# Mutating a minibinder against a polymorphic toxin immunity protein

The target is immunity protein 26 of a polymorphic toxin system from Betaproteobacteria.

Target sequence: MKIPPTNLVVLKKTRRQPEPGDIFAFQLEQMPDRYFFGRVVATDTKIGNVRDFEAVLIYLYHASSPSKTDIPSLAPTDLLVPPIGANRLPWTRGFFEVVRSGPNTAADLLPQHCFRDVRGWFFDEYGNRLPEAVEPVGVCGVAGIGAIDDNISKALGLPLKEDASSD

Starting binder: QRINGYGPAELLKKPEITEKDLKNTKYLVVEQIGDVKPTEKDSKAFKKEKKELKQLKKLFKKLLKKYKKQKKKQ

This is the structural model for those sequences.
């Protein structure tokens, strides 16, 4: 099995599926003294418009902590990157480790999610069209481990990893 | 560059498909193949992942076909 090269480090592999309200930790090899955090917003989204593919809507936060059990304030106004429609592999492969469970509250969430498609049109996470952009604007696409790693790395000013193989 | 770009369903809507579009889609498919393990075939998660993989593979094949057709016109 081939895993793309990543700045993200493996924390804890699991077959537990992400659930709405989960807070997960992640870590970059270049910053071994701290953890960053994310939130699972929804697990039944249509982001990316792939039939029979339910993207996991996540927030990735700018806030960090020296301990993955010492979760800082996580405000939806302080996202490291726009919201992402992810596959589930980051949890399965151990890059995202759930450190707290429980439901999201209204204060945890952006009032409106917005994703730009290839034509420049805007949609919410369920495919309903929006008349105009609502910041922050995400990309209408499903992100895998490599894409997530690149987005995090770029936002943190880290060099991007090259792909491991074309196999 | 694997930065969060448009997925294969969106890429098919483009007038021109690039080698980068193919590469990014291939990465997504390859990741999912590695996670669909026969030893877990009875789990709900495995069945969901296999169904998703089938759709990603279909889209990649369409994208590749469109790219090859586009190249022949050059």
């Amino acid at each position: 099995m081939k895993i793309p090269p990543t700045n993200l480090v493996v924390l804890k592999k699991t077959r537990r599926q992400p659930e709405p309200g989960d807070i997960f930790a992640f870590q970059l090899e270049q910053m071994p003294d701290r953890y960053f955090f994310g939130r699972v917003v929804a697990t039944d989204t249509k982001i990316g418009n792939v039939r029979d593919f339910e993207a996991v809507l996540i927030y990735l936060y700018h806030a960090s902590s020296p301990s993955k059990t010492d979760i800082p304030s996580l405000a939806p106004t302080d996202l490291l990157v726009p919201p992402i429609g992810a596959n589930r592999l980051p949890w399965t492969r151990g890059f995202f480790e759930v450190v707290r469970s429980g439901p999201n509250t209204a204060a945890d969430l952006l009032p409106q999610h917005c994703f730009r498609d290839v034509r420049g049109w805007f949609f919410d996470e369920y495919g309903n069209r929006l008349p105009e952009a609502v910041e922050p604007v995400g990309v209408c696409g499903v992100a895998g481990i490599g894409a997530i790693d690149d987005n995090i790395s770029k936002a943190l000013g880290l060099p991007l990893k090259e792909d491991a193989s074309s196999d | 560059q694997r930065i969060n770009g448009y997925g294969p369903a969106e890429l098919l809507k483009k007038p021109e498909i690039t080698e980068k579009d193919l590469k990014n889609t291939k990465y997504l498919v390859v990741e999912q193949i590695g996670d669909v393990k026969p030893t877990e075939k009875d789990s709900k998660a495995f069945k969901k992942e296999k169904k998703e993989l089938k759709q990603l593979k279909k889209l990649f094949k369409k994208l590749l076909k469109k790219y090859k057709k586009q190249k022949k016109k050059q």

All structures and binding effects here are computed, and none has been tested experimentally.

## Mutant 1

The starting binder's Glu31 hydrogen-bonds to the backbone of target Ile145 and Gly146, while its Lys37 has no steady partner. Does p.Glu31Lys + p.Lys37Asn send predicted binding up, down, or nowhere?

Far down, leaving the starting design as the incumbent. No reliable pose emerges. Lysine cannot accept hydrogen bonds from backbone amides, a plausible cause, though neither mutation is tested alone.

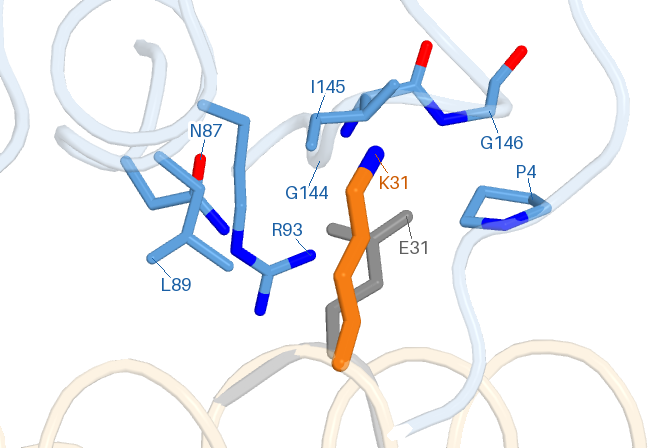
p.Glu31Lys overlaid on the earlier pose near target Ile145 and Gly146, with the old side chain gray, the new one orange and target residues blue. Here and below, any dashes link polar atoms that lie close in one sampled model; the description keeps to bonds found in a majority of the models.

## Mutant 2

Binder Arg2 forms salt bridges with target Asp149 and Asp150, and binder Glu52 with target Arg88. Is p.Arg2His + p.Glu52Lys expected to hurt or help binding?

It hurts badly, and the model cannot place the binder with confidence. Histidine is mostly neutral and lysine might repel Arg88, so either could contribute.

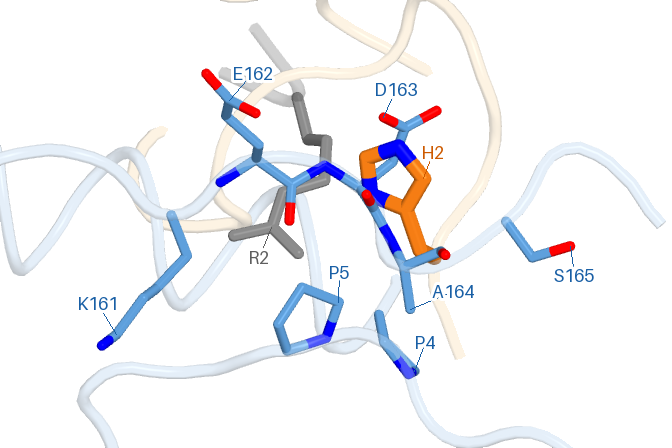
p.Arg2His overlaid on the earlier pose near target Pro4, Pro5 and Asp163.

## Mutant 3

Binder Arg2 still pairs with the target's aspartates, and Pro38, in helix 2, has no stable contact. Is p.Arg2Tyr + p.Pro38Ala predicted to be harmful or helpful to the complex?

Very helpful, making this the incumbent. Tyr2 lies against target Val81, Pro82, Val139 and Asn151, and the Ala38 backbone hydrogen-bonds to target Arg15. Removing proline may steady the helix, but the two effects are not separated here.

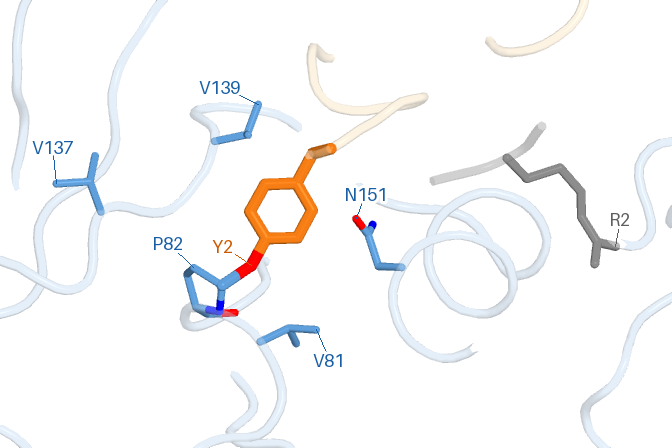
p.Arg2Tyr near target Val81, Pro82 and Val139, with the old binder overlaid on the new pose.

## Mutant 4

In helix 2, binder Asp35 touches target Arg88 and hydrogen-bonds to Thr92 and the Leu89 backbone. What does p.Asp35Ile do to the modeled strength of the complex?

It strengthens it, and is carried forward. Ile35 rests against target Asn87, Arg88 and Leu89. Nonpolar packing probably suits this patch better than a charge that is costly to strip of water.

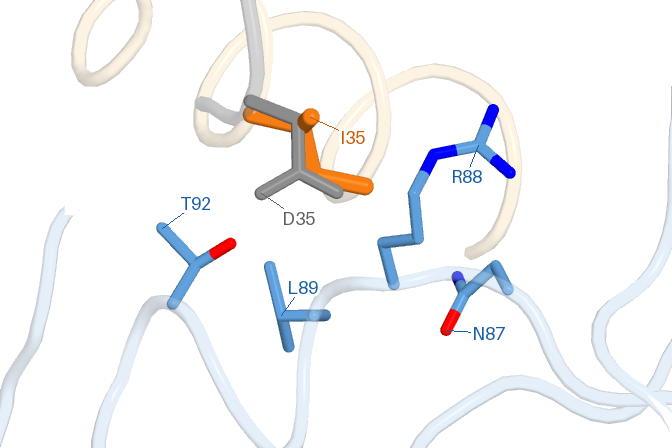
p.Asp35Ile beside target Asn87, Arg88, Leu89 and Thr92.

## Mutant 5

Binder Val30 touches target Met1, Gly34 grazes target Thr92 and Arg93, and Glu49 pairs with target Arg88. Should p.Val30Phe + p.Gly34Glu + p.Glu49Phe weaken or strengthen the predicted association?

It strengthens it, and all three join the incumbent. Phe30 keeps the Met1 contact, Glu34 meets target Leu89 and forms a salt bridge with Arg93, and Phe49 lies against target Gln17 and Arg88. Added packing and the new charge pair may outweigh the lost Arg88 salt bridges, though no single mutation can be credited.

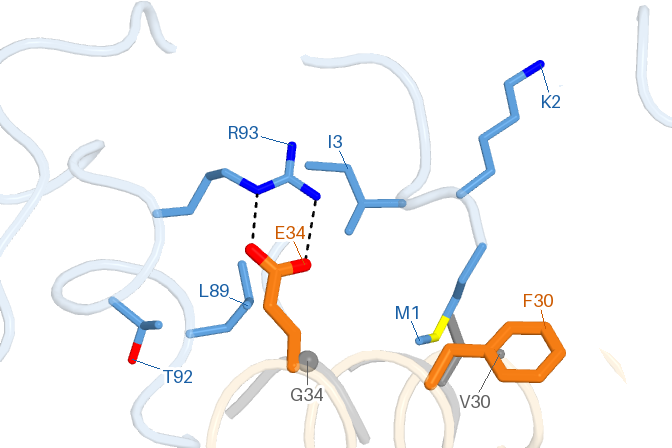
p.Gly34Glu + p.Val30Phe with target Met1, Leu89 and Arg93.

## Mutant 6

Binder Tyr2 now touches target Ala147, Glu10 hydrogen-bonds to target Asn49 and Val118, and Ile33 meets target Met1. Is the binder predicted to bind better with p.Tyr2Arg + p.Glu10Val + p.Ile33Glu?

No, about the same, so the incumbent stays. Arg2 regains salt bridges to target Asp149 and Asp150, Val10 touches target Asp117 and Val118 without hydrogen bonds, and Glu33 leaves Met1. Gains and losses may cancel.

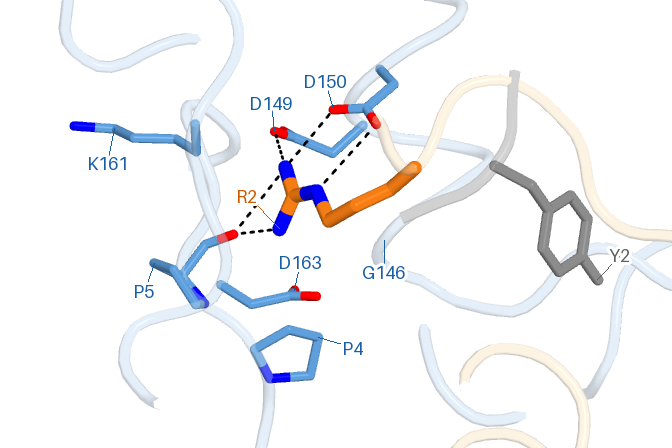
p.Tyr2Arg near target Asp149, Asp150 and Asp163.

## Mutant 7

Here p.Tyr2Arg alone replaces the binder ring that touches target Ala147. Is predicted binding up, down, or flat?

Flat. Arg2 pairs with target Asp149, Asp150 and Asp163, yet exposed salt bridges may be worth little. Since tyrosine is dispensable in this background, p.Pro38Ala becomes the likelier source of mutant 3's gain.

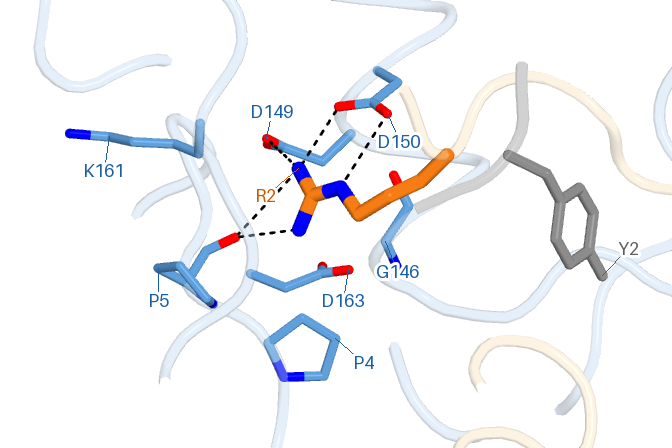
p.Tyr2Arg with target Gly146, Asp149, Asp150 and Asp163.

## Mutant 8

Binder Ile3 only brushes target Asp150, Asn151 and Lys154. Does p.Ile3Tyr hurt or help predicted binding?

Neither. Tyr3 reaches target Val139 and Ala143, while binder Tyr6 loses its hydrogen bond to the target's Asp117 backbone. The loop seems to trade one contact for another.

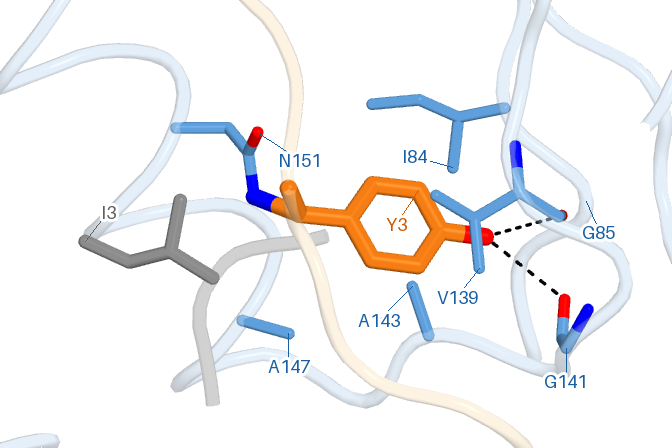
p.Ile3Tyr near target Val139, Ala143 and Asn151.

## Mutant 9

The incumbent's Glu40 sits in a loop with no lasting target contact. Is p.Glu40Lys harmful or helpful to the modeled complex?

Neither; it is roughly neutral. Lys40 just skims target Arg15, probably too loosely for its charge to matter.

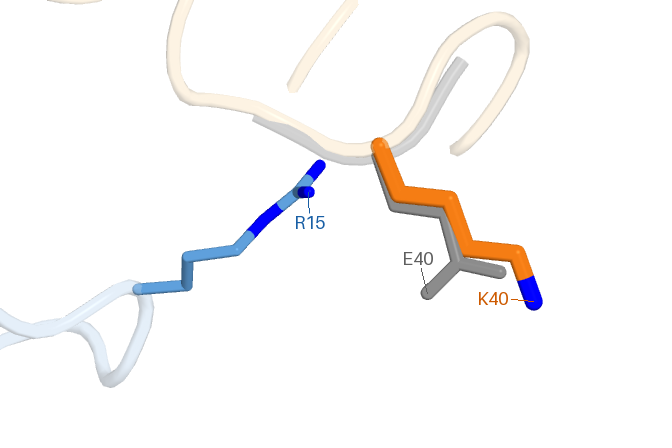
p.Glu40Lys near target Arg15.

## Mutant 10

In helix 3, binder Glu52 touches target Phe53 and hydrogen-bonds to the Glu54 backbone. What does p.Glu52Arg do to the complex's predicted strength?

It weakens it, and is dropped. Arg52 gains a salt bridge to target Glu54 but sits close to target Arg88. Repulsion there is a likely cause, and would also fit the lysine in mutant 2.

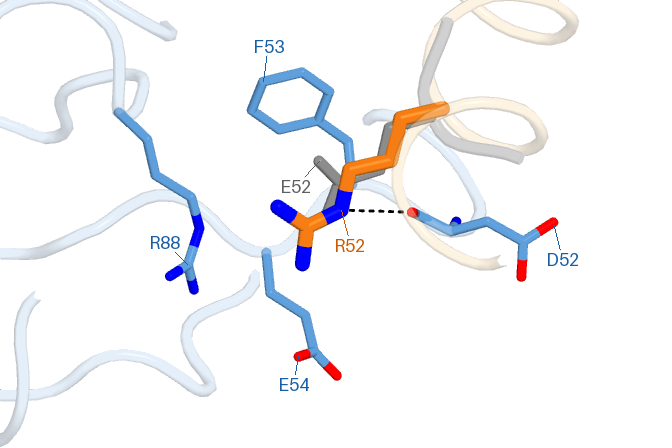
p.Glu52Arg among target Asp52, Phe53, Glu54 and Arg88.

## Mutant 11

Binder Tyr6 hydrogen-bonds to the target's Asp117 backbone and contacts Val118, Val139 and Cys140. Is p.Tyr6Met expected to weaken or strengthen the association?

It does neither. Met6 keeps only the Val118 contact, so the ring's other interactions apparently add little.

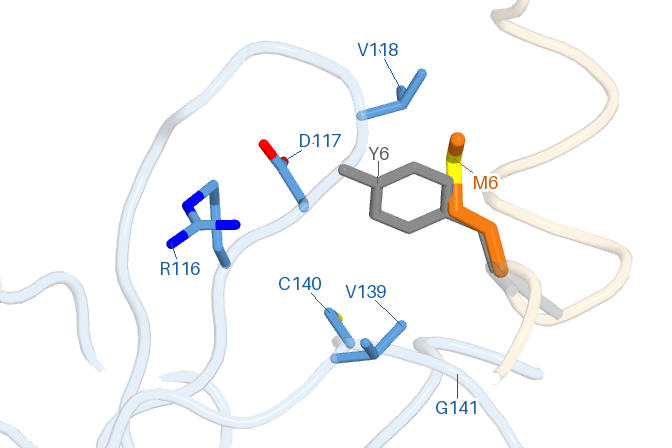
p.Tyr6Met beside target Asp117, Val118, Val139 and Cys140.

## Mutant 12

The binder's terminal Gln1 leans against target Asp150. Does p.Gln1Glu give better predicted binding?

No, about the same. Glu1 finds no steady partner, suggesting that this end of the chain contributes little.

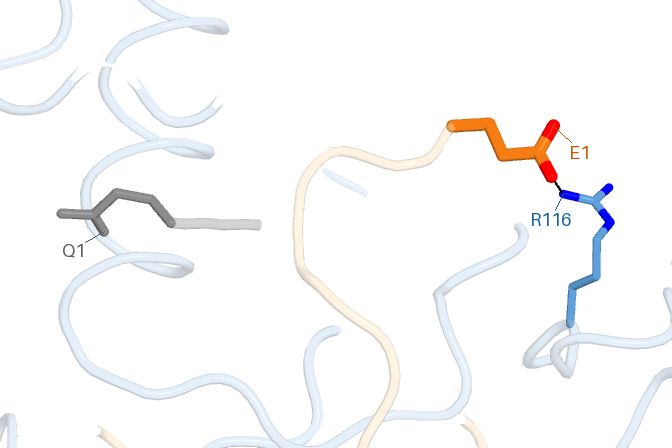
p.Gln1Glu near target Arg116, with the old binder overlaid on the new pose.

## Mutant 13

Binder Ile3 lightly touches the target's Asp150 helix, Lys13 sits near the like-charged target Arg119, and Glu40 is free. With p.Ile3Tyr + p.Lys13Asn + p.Glu40Lys, is predicted binding up, down, or flat?

Flat. Tyr3 takes over binder Tyr6's contacts with target Asp117 and Val118, Asn13 touches Arg119, and Lys40 stays free. One tyrosine seems simply to stand in for the other.

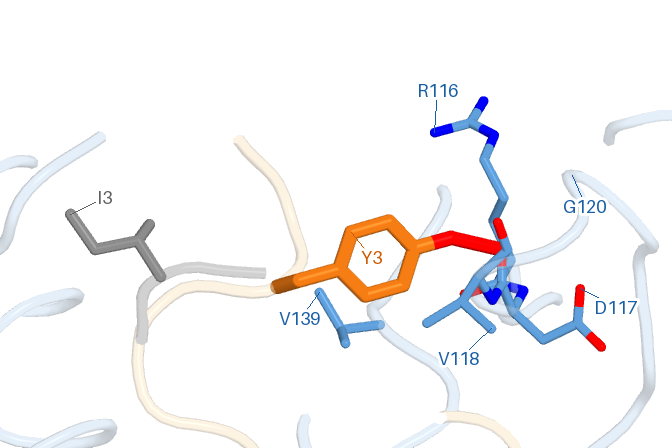
p.Ile3Tyr near target Asp117, Val118 and Val139, with the old binder overlaid on the new pose.

## Mutant 14

Binder Gly5 grazes target Val139 and Gly141, while Lys26 has no consistent contact. Would p.Gly5Gln + p.Lys26Glu hurt or help binding in the model?

Neither. Gln5 reaches target Ala147 and Glu26 remains unengaged, so both positions appear peripheral.

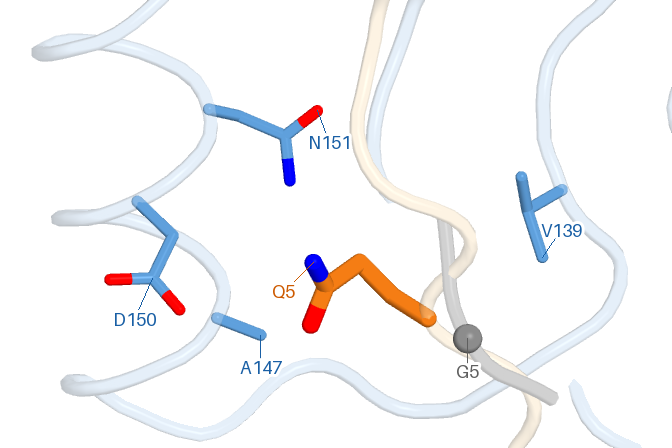
p.Gly5Gln near target Val139, Ala147 and Asp150.

## Mutant 15

Binder Tyr2 touches target Ala147, Glu34 engages target Leu89 and Arg93, and Ala38 lies at the edge of target Arg15 and Thr92. Is p.Tyr2Arg + p.Glu34Gly + p.Ala38Pro predicted to be harmful or helpful?

Very harmful, and no trustworthy pose remains. Because p.Tyr2Arg alone is neutral, suspicion falls on the other two mutations, which remove the Arg93 partner and may destabilize helix 2.

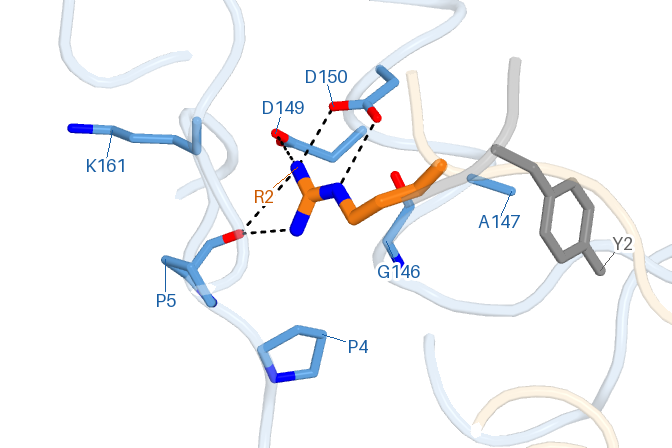
p.Tyr2Arg near target Gly146, Asp149 and Asp150.

## What the target wants

Mutant 5 is the best overall, with far better predicted binding than the start and a confidently modeled interface. It carries p.Arg2Tyr + p.Val30Phe + p.Gly34Glu + p.Asp35Ile + p.Pro38Ala + p.Glu49Phe.

Final binder: QYINGYGPAELLKKPEITEKDLKNTKYLVFEQIEIVKATEKDSKAFKKFKKELKQLKKLFKKLLKKYKKQKKKQ

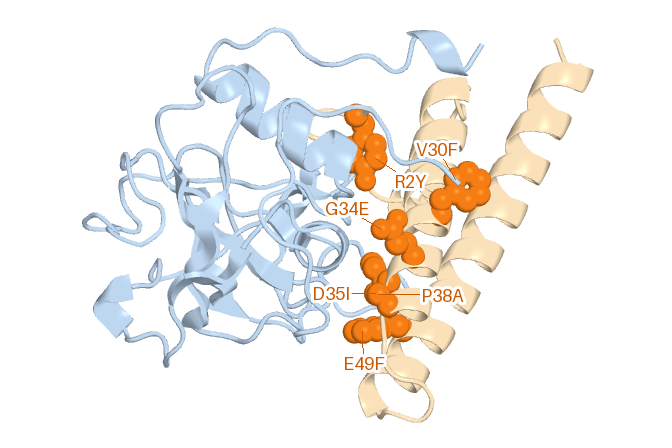
The final complex, with the target pale blue, the binder pale orange and side chains that differ from the start as orange spheres.

The predictions favor an interface centered on binder helix 2. The clearest single gain is a hydrophobic residue at 35, against target Asn87, Arg88 and Leu89. Evidence from combined mutations supports Glu31 at the target's Ile145 backbone, Glu34 opposite Arg93, helix-friendly Ala38, and phenylalanines at 30 and 49, against target Met1 and Arg88 respectively. In helix 3, glutamate is preferred to arginine at 52.

Binder position 40 and the N-terminal loop tolerate most changes tried, and extra contacts there bring no clear predicted gain. The models argue against positive charge at 52 and, less directly, against lysine at 31 or glycine at 34 paired with proline at 38.